# Nanobody variants against an acidic surface of a YuzB family protein

A single glutamate, projecting from an acidic helix beside a small hydrophobic patch, lay within reach of all three binding loops (CDRs) of the starting nanobody. It belonged to the target, a YuzB family protein from Bacillaceae.

Target sequence: MGLFTKKKQTIKVEFCTNNFDRFYNDDALDELEEFIDKHSIKFREMDCLSFCDECECSPYALINHKFIDANTPEELLKKLKEQL

Starting nanobody: QVQLVESGGGLVQAGGSLRLSCAASGRSSRFRHMGWYRQAPGKQRELVAAITSRGITAYGDFVKGRFTISRGNAKNTVYLQMNSLSVEDTAVYYCAAASKMAPGNELGNMGEYAYWGQGTQVTVSS

Computed backbone of the complex, before any changes:
């Protein structure tokens, strides 16, 4: 990939609606939305990401097509911030 | 099912003011974006104003300075204060809501809104 500038690259992040409904409150959603708005992130919320078994267990996202989860929405957001 | 109920429309003289209200109710209470669109006869539906749960706003180009959108998130209610109305503002005004999160720069995108009210008529006489 030549010179790596990962902090300036646009990352793609996909979330599942059911996962939001299960694990997120308004404060967690506001914090995530603020992060998305402040950074160059290609964000999408989808009805289903085809990880239904995993979706019931913990907050997760697909970050550049990779499954990433955490114990809380706040921990997942920290992992997203590390991808900058 | 989600229901959006508009109120506050009616007849007003040019130069006058109206305040529109929309209340969202139903199974989901996670309305991240809410807004107002309008449609005059023979025209396409167009953005009037939209607002996020965090208070970020977008307005149609024709609105600048005359209308103000505001939101009561705890009540799932959105308001549109319309001042300095002119005959060109005559239209049916529709409340819209989105449950899915979207970036703030997509706030005016009509395709992001899954739920629509029945509309309230605003008529401005000269």
């Amino acid at each position: 990939m030549g010179l790596f500038t990962k902090k300036k690259q646009t990352i793609k992040v996909e979330f599942c609606t059911n996962n939001f409904d299960r694990f997120y409150n308004d404060d967690a959603l506001d914090e995530l939305e603020e992060f998305i708005d402040k950074h160059s992130i290609k964000f999408r919320e989808m009805d289903c990401l085809s990880f239904c078994d995993e979706c019931e267990c913990s907050p997760y996202a697909l970050i550049n097509h990779k499954f990433i989860d955490a114990n809380t929405p706040e921990e997942l957001l920290k992992k997203l911030k590390e991808q900058l | 099912q989600v229901q959006l109920v508009e109120s506050g429309g009616g007849l007003v003289q040019a130069g006058g003011s109206l305040r529109l209200s929309c209340a969202a109710s139903g199974r989901s209470s996670r309305f991240r974006h809410m807004g107002w669109y309008r449609q005059a006869p023979g025209k396409q539906r167009e953005l009037v104003a939209a607002i996020t749960s965090r208070g970020i706003t977008a307005y149609g180009d024709f609105v600048k300075g005359r209308f103000t959108i505001s939101r009561g998130n705890a009540k799932n209610t959105v308001y549109l204060q319309m001042n300095s109305l002119s005959v060109e503002d005559t239209a049916v005004y529709y409340c819209a809501a989105a449950s899915k999160m979207a970036p703030g720069n997509e706030l005016g995108n009509m395709g992001e809104y899954a739920y629509w009210g029945q509309g309230t008529q605003v008529t401005v006489s000269s």

All structures and outcomes described here were computed predictions rather than laboratory measurements. Residues were numbered sequentially along each chain, without an antibody numbering scheme. Each trial mutated the best binder so far, termed the reference, and was compared with it.

At the start, that glutamate, target E33, formed salt bridges with binder R32 in CDR1 and R54 in CDR2. From CDR3, binder M101 rested against it and against the hydrophobic patch of target L29, L32 and F43.

## Trial 1: R30L/R32L

After R30L/R32L, the binder was predicted to hold the target far more loosely than the reference did. In CDR1, R30 had formed salt bridges with target D21 and E45, and R32 with target D30 and E33. The variant could not be placed reliably, but uncharged leucines cannot make these bridges, which probably explained the loss.

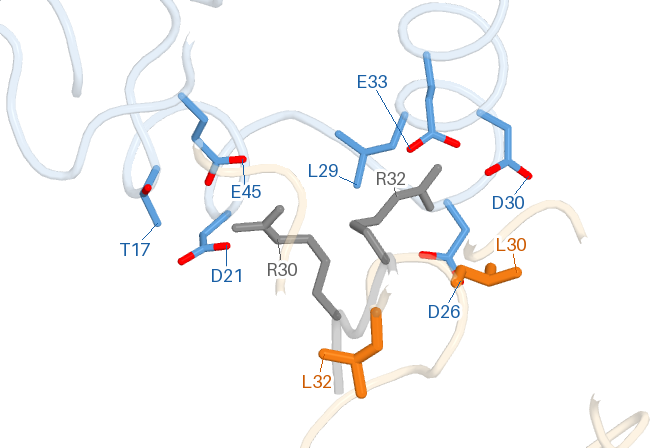
R30L/R32L laid onto the reference pose, with old side chains in gray, new ones in orange and target T17, D21, D26, L29, D30, E33 and E45 in blue. Throughout, dashed lines are the polar contacts of just the one model drawn; a bond that most other predictions lack is treated as absent in the text.

## Trial 2: S53H

Evaluation of S53H suggested poorer binding. The CDR2 serine had only grazed target D30 and E33, and no dependable pose emerged with the larger histidine. The contacts left this result unexplained.

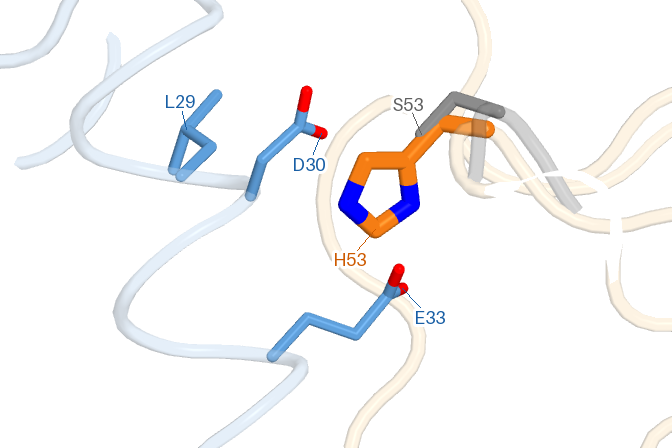
S53H laid onto the reference pose, near target L29, D30 and E33.

## Trial 3: S53L/K100H

Modeling indicated that S53L/K100H loosened binding. In CDR3, K100 had lain along target E45 and M46 and paired with D47. A shorter, mostly neutral histidine would probably forfeit that salt bridge, although the pose was uncertain and the leucine in CDR2 may also have contributed.

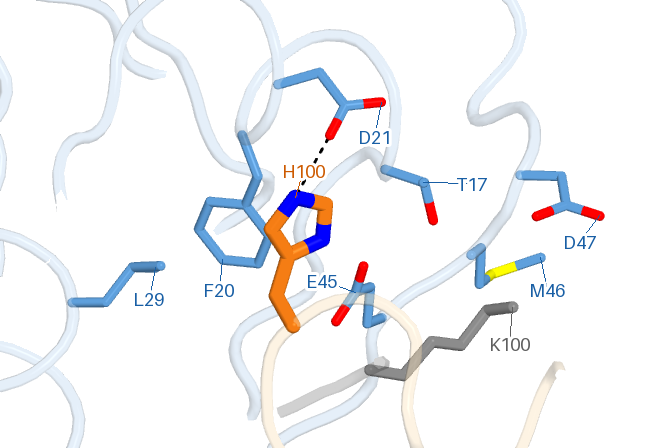
K100H with target T17, F20, D21, L29, E45, M46 and D47.

## Trial 4: T52V

In the T52V variant, predicted recognition of the target was poorer than in the reference. T52, in CDR2, had made only marginal contact with target E33, and the variant's placement was unresolved. Valine has threonine's shape without its hydroxyl, so a polar group may have been preferred beside this carboxylate.

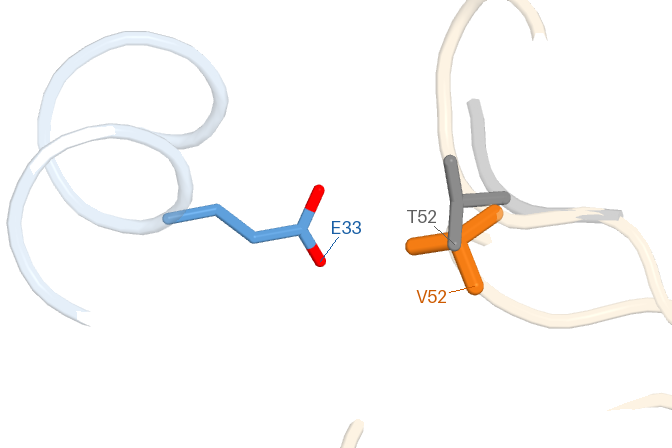
T52V laid onto the reference pose, beside target E33.

## Trial 5: M101L

The M101L variant was expected to bind much worse. The CDR3 methionine had nestled among target L29, L32, E33 and F43, with a backbone hydrogen bond to E45. Branched leucine may have adapted less readily in this background, but no trustworthy pose was available to confirm this.

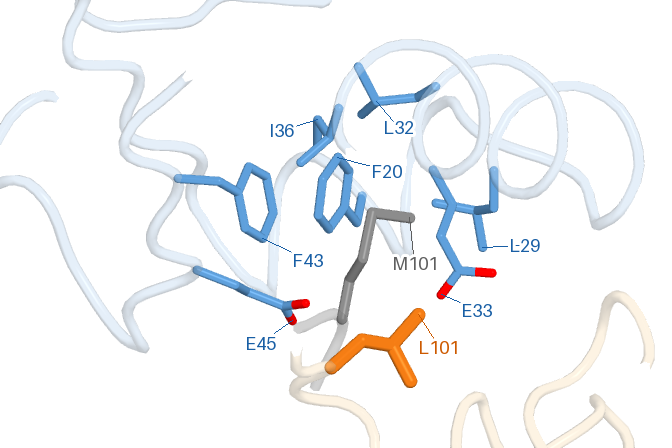
M101L laid onto the reference pose, among target F20, L29, L32, E33, I36, F43 and E45.

## Trial 6: R30D/R32K

R30D/R32K was computed to be strongly unfavorable, and the starting design remained the reference. Lysine preserved the charge at binder position 32, whereas aspartate reversed it where R30 had paired with target D21 and E45. Repulsion was a plausible cause, though the mutations were not separated and the binding geometry was uncertain.

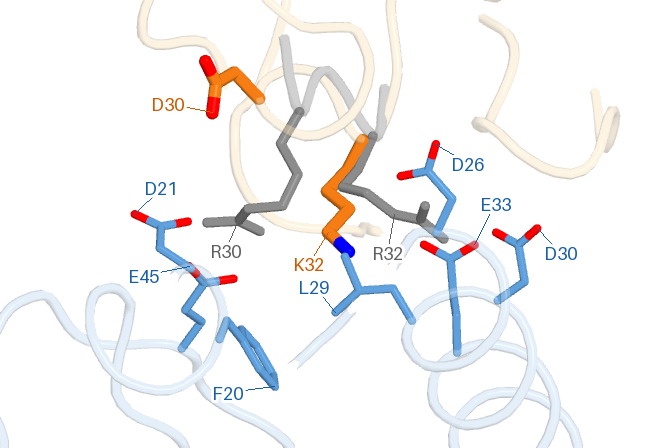
R30D/R32K laid onto the reference pose, with target F20, D21, D26, L29, D30, E33 and E45.

## Trial 7: S53H/G104R

After S53H/G104R, the binder was predicted to grip the target more tightly, and it became the reference. Where serine had scarcely reached the helix, H53 lay against target D26 and D30 and hydrogen-bonded to the latter. In CDR3, R104 kept glycine's backbone hydrogen bond to target D37, while binder R32 gained a salt bridge to target D26. Because S53H alone had fared worse, G104R made the difference in this pairing, perhaps by adding positive charge near an acidic surface.

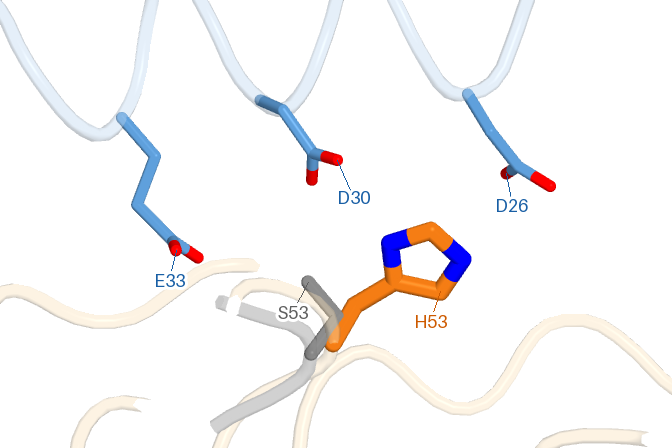
S53H with target D26, D30 and E33.

## Trial 8: S99D

Computed assessment of S99D suggested better binding, and the mutation was carried forward. The CDR3 serine had made no lasting contact, and aspartate merely brushed target E45. However, binder R32 left target D26, L29 and D30 to pair with E45, while binder T52 and the backbone at R54 gained hydrogen bonds to target E33. The added acid may therefore have acted indirectly, by reorganizing the loops.

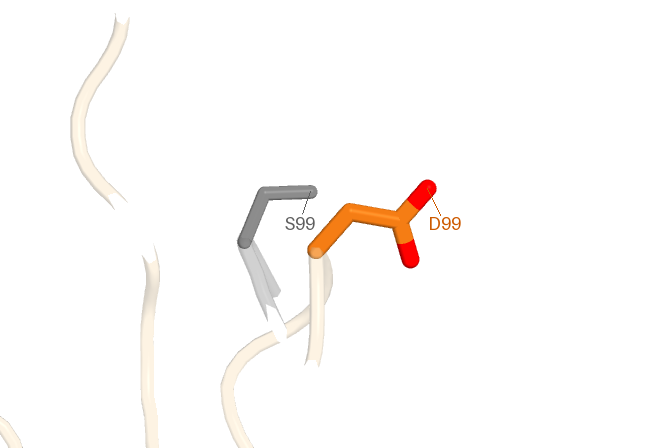
S99D, with no target residue close enough to be drawn.

## Trial 9: L107R

The modeled complex suggested that L107R tightened binding, and this variant became the reference. The CDR3 leucine had not engaged the target consistently, whereas arginine lay against target E33 and formed a salt bridge with D37, the likely source of the gain. Meanwhile, binder R32 returned from target E45 to L29 and D30, and binder R54 lost its bridge to target E34 and its backbone bond to E33.

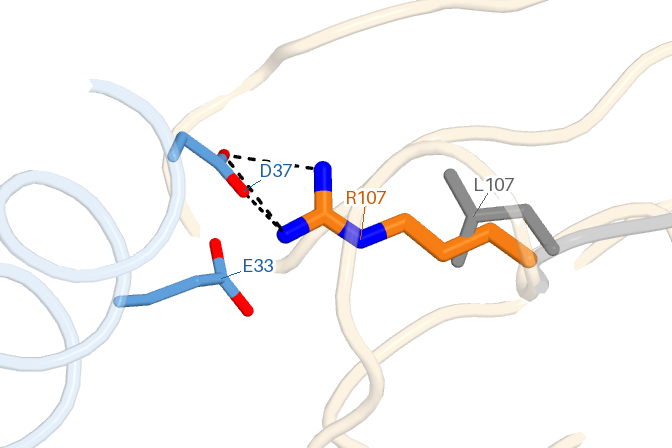
L107R with target E33 and D37.

## Trial 10: F31I/T52S

In the F31I/T52S variant, predicted recognition improved, and both mutations were kept. Neither residue at CDR1 position 31 touched the target steadily, and S52 retained threonine's hydrogen bond to target E33 without its packing. Binder R30 gained contacts with target T17 and D21 and a hydrogen bond to N18, while binder R32 released target L29 and D30. CDR1 may have settled differently, but neither mutation could be credited alone.

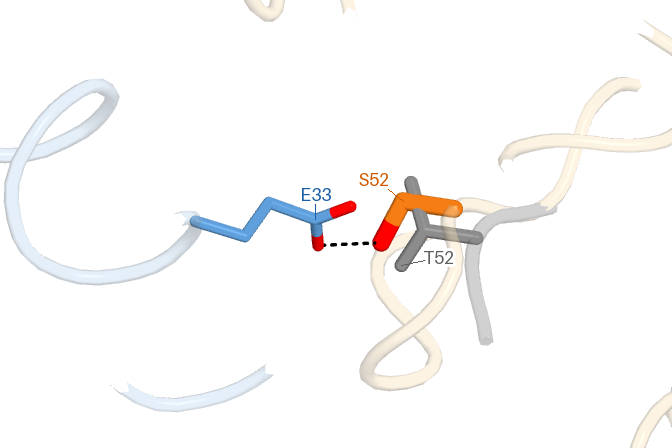
T52S beside target E33.

## Trial 11: R32Y/K100N

The R32Y/K100N variant was expected to bind far worse than the reference. Binder R32 and K100 had formed salt bridges with target E45 and D47, respectively. Both replacements instead leaned on target F43 and hydrogen-bonded to E45, the asparagine to its backbone. Removing two positive charges probably outweighed these contacts and the new bridges from binder R30 and R104 to target E45 and D37.

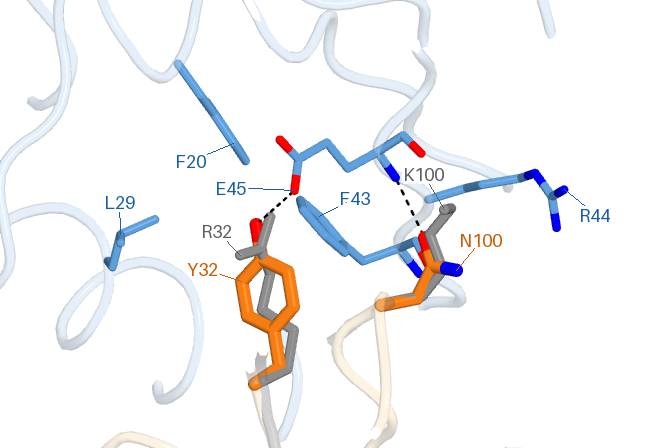
R32Y/K100N, with the old binder laid onto the new pose, near target F20, L29, F43, R44 and E45.

## Trial 12: H53A

H53A had no appreciable effect on computed binding and was not adopted. Alanine gave up histidine's packing against target D26 and L29 and its hydrogen bond to D30, but kept the backbone hydrogen bond to E33. The ring thus appeared dispensable in this background.

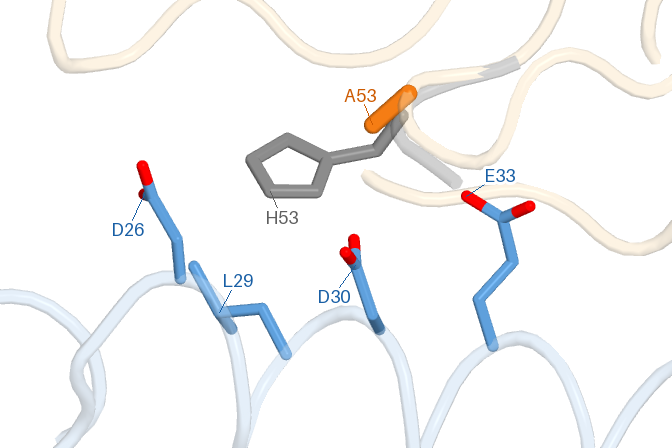
H53A with target D26, L29, D30 and E33.

## Trial 13: M101L

After M101L was made in the current reference, the binder was predicted to hold on about as tightly, and methionine was retained. Leucine preserved the contacts with target L32, E33, F43 and E45, and exchanged L29 and I36 for F20. The same mutation had been very costly in trial 5, so the intervening changes may have anchored the binder well enough to tolerate altered packing.

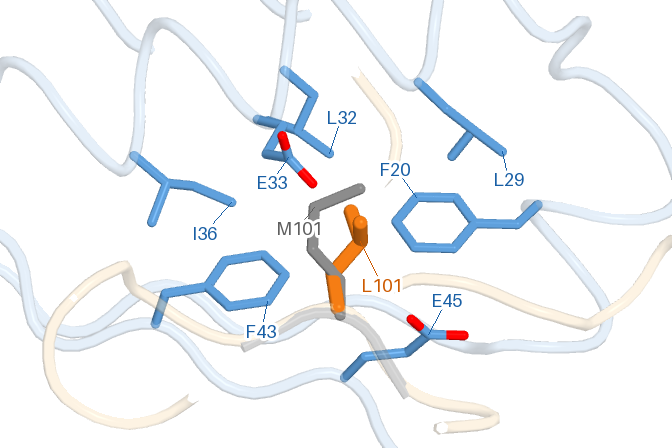
M101L among target F20, L29, L32, E33, I36, F43 and E45.

## Trial 14: R54H/M101G

Evaluation of R54H/M101G pointed to much poorer predicted binding. Binder R54 had bridged target E33 and D37, and M101 had covered the hydrophobic patch. Histidine would largely remove the charge of the first, and glycine the entire side chain of the second. Either loss could have been responsible, and the variant had no well-defined pose.

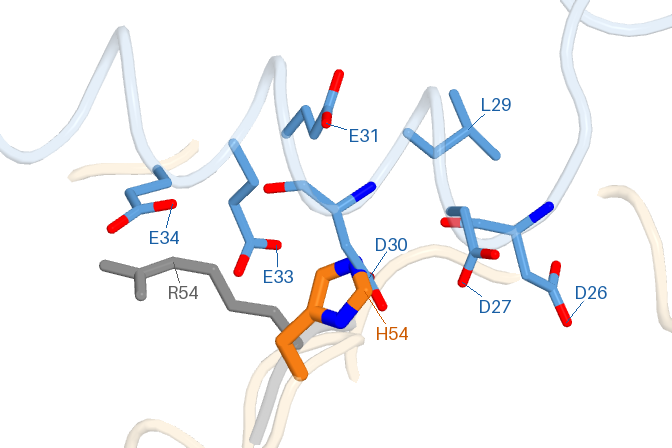
R54H laid onto the reference pose, with target D26, D27, L29, D30, E31, E33 and E34.

## Trial 15: H53Y

The modeled complex suggested that H53Y left binding essentially unchanged, so the reference stood. Tyrosine hydrogen-bonded to target D26 rather than D30, rested on L29 and D30, and kept the backbone bond to E33. A larger ring was apparently accommodated without benefit.

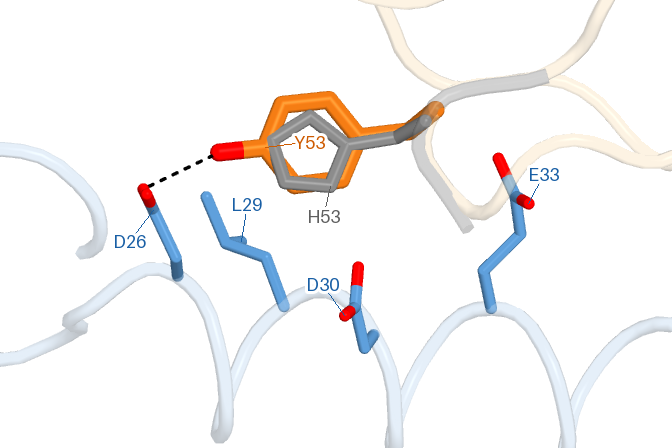
H53Y with target D26, L29, D30 and E33.

## Trial 16: H53G

In the H53G variant, predicted recognition roughly equaled that of the reference, which was again kept. Glycine retained only the backbone hydrogen bond to target E33. As with alanine and tyrosine, binder R54 lost a backbone bond to target D30 and framework K75 its packing against target D26, at no evident cost.

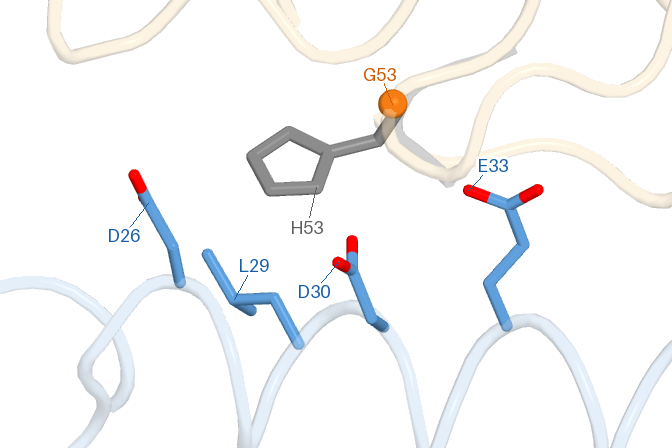
H53G with target D26, L29, D30 and E33.

## The combined mutations: F31I/T52S/S53H/S99D/G104R/L107R

The best design overall was the variant from trial 10, which was predicted to bind far better than the start and had a confidently modeled interface.

Final nanobody: QVQLVESGGGLVQAGGSLRLSCAASGRSSRIRHMGWYRQAPGKQRELVAAISHRGITAYGDFVKGRFTISRGNAKNTVYLQMNSLSVEDTAVYYCAAADKMAPRNERGNMGEYAYWGQGTQVTVSS

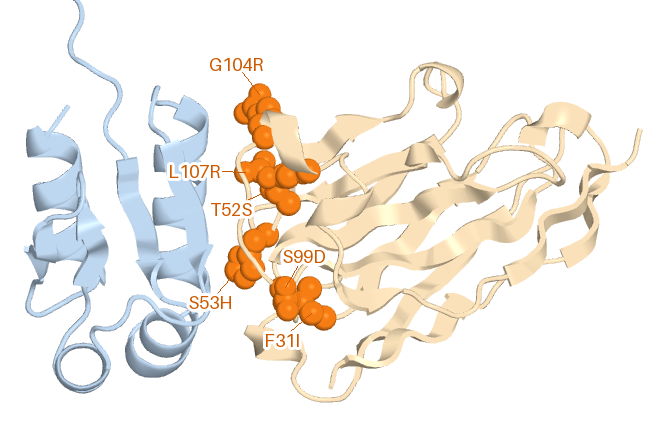
The whole final complex, with the target in pale blue, the binder in pale orange and side chains that differ from the start as orange spheres.

The predictions favored a binder that surrounded one hydrophobic anchor with long, positively charged side chains. In CDR1, R27 and R30 paired with target D21, and R32 with target E45. Binder R54 bridged target E33 and D37, with R107 also reaching D37, while binder K75 and K100 met target D30 and D47, respectively. The anchor, M101, covered target L29, L32, I36 and F43, and leucine matched it only in the improved background.

Around this core, the predictions favored a small hydroxyl-bearing residue at binder position 52, arginine at 104 and aspartate at 99, the last showing that an acid could help at the margin of the interface. Position 53 ultimately accepted residues as different as glycine and tyrosine. The changes to avoid were those that neutralized or reversed the charges at binder positions 30, 32, 54 and 100, or removed the side chain at 101, although each was tested only as part of a double mutation.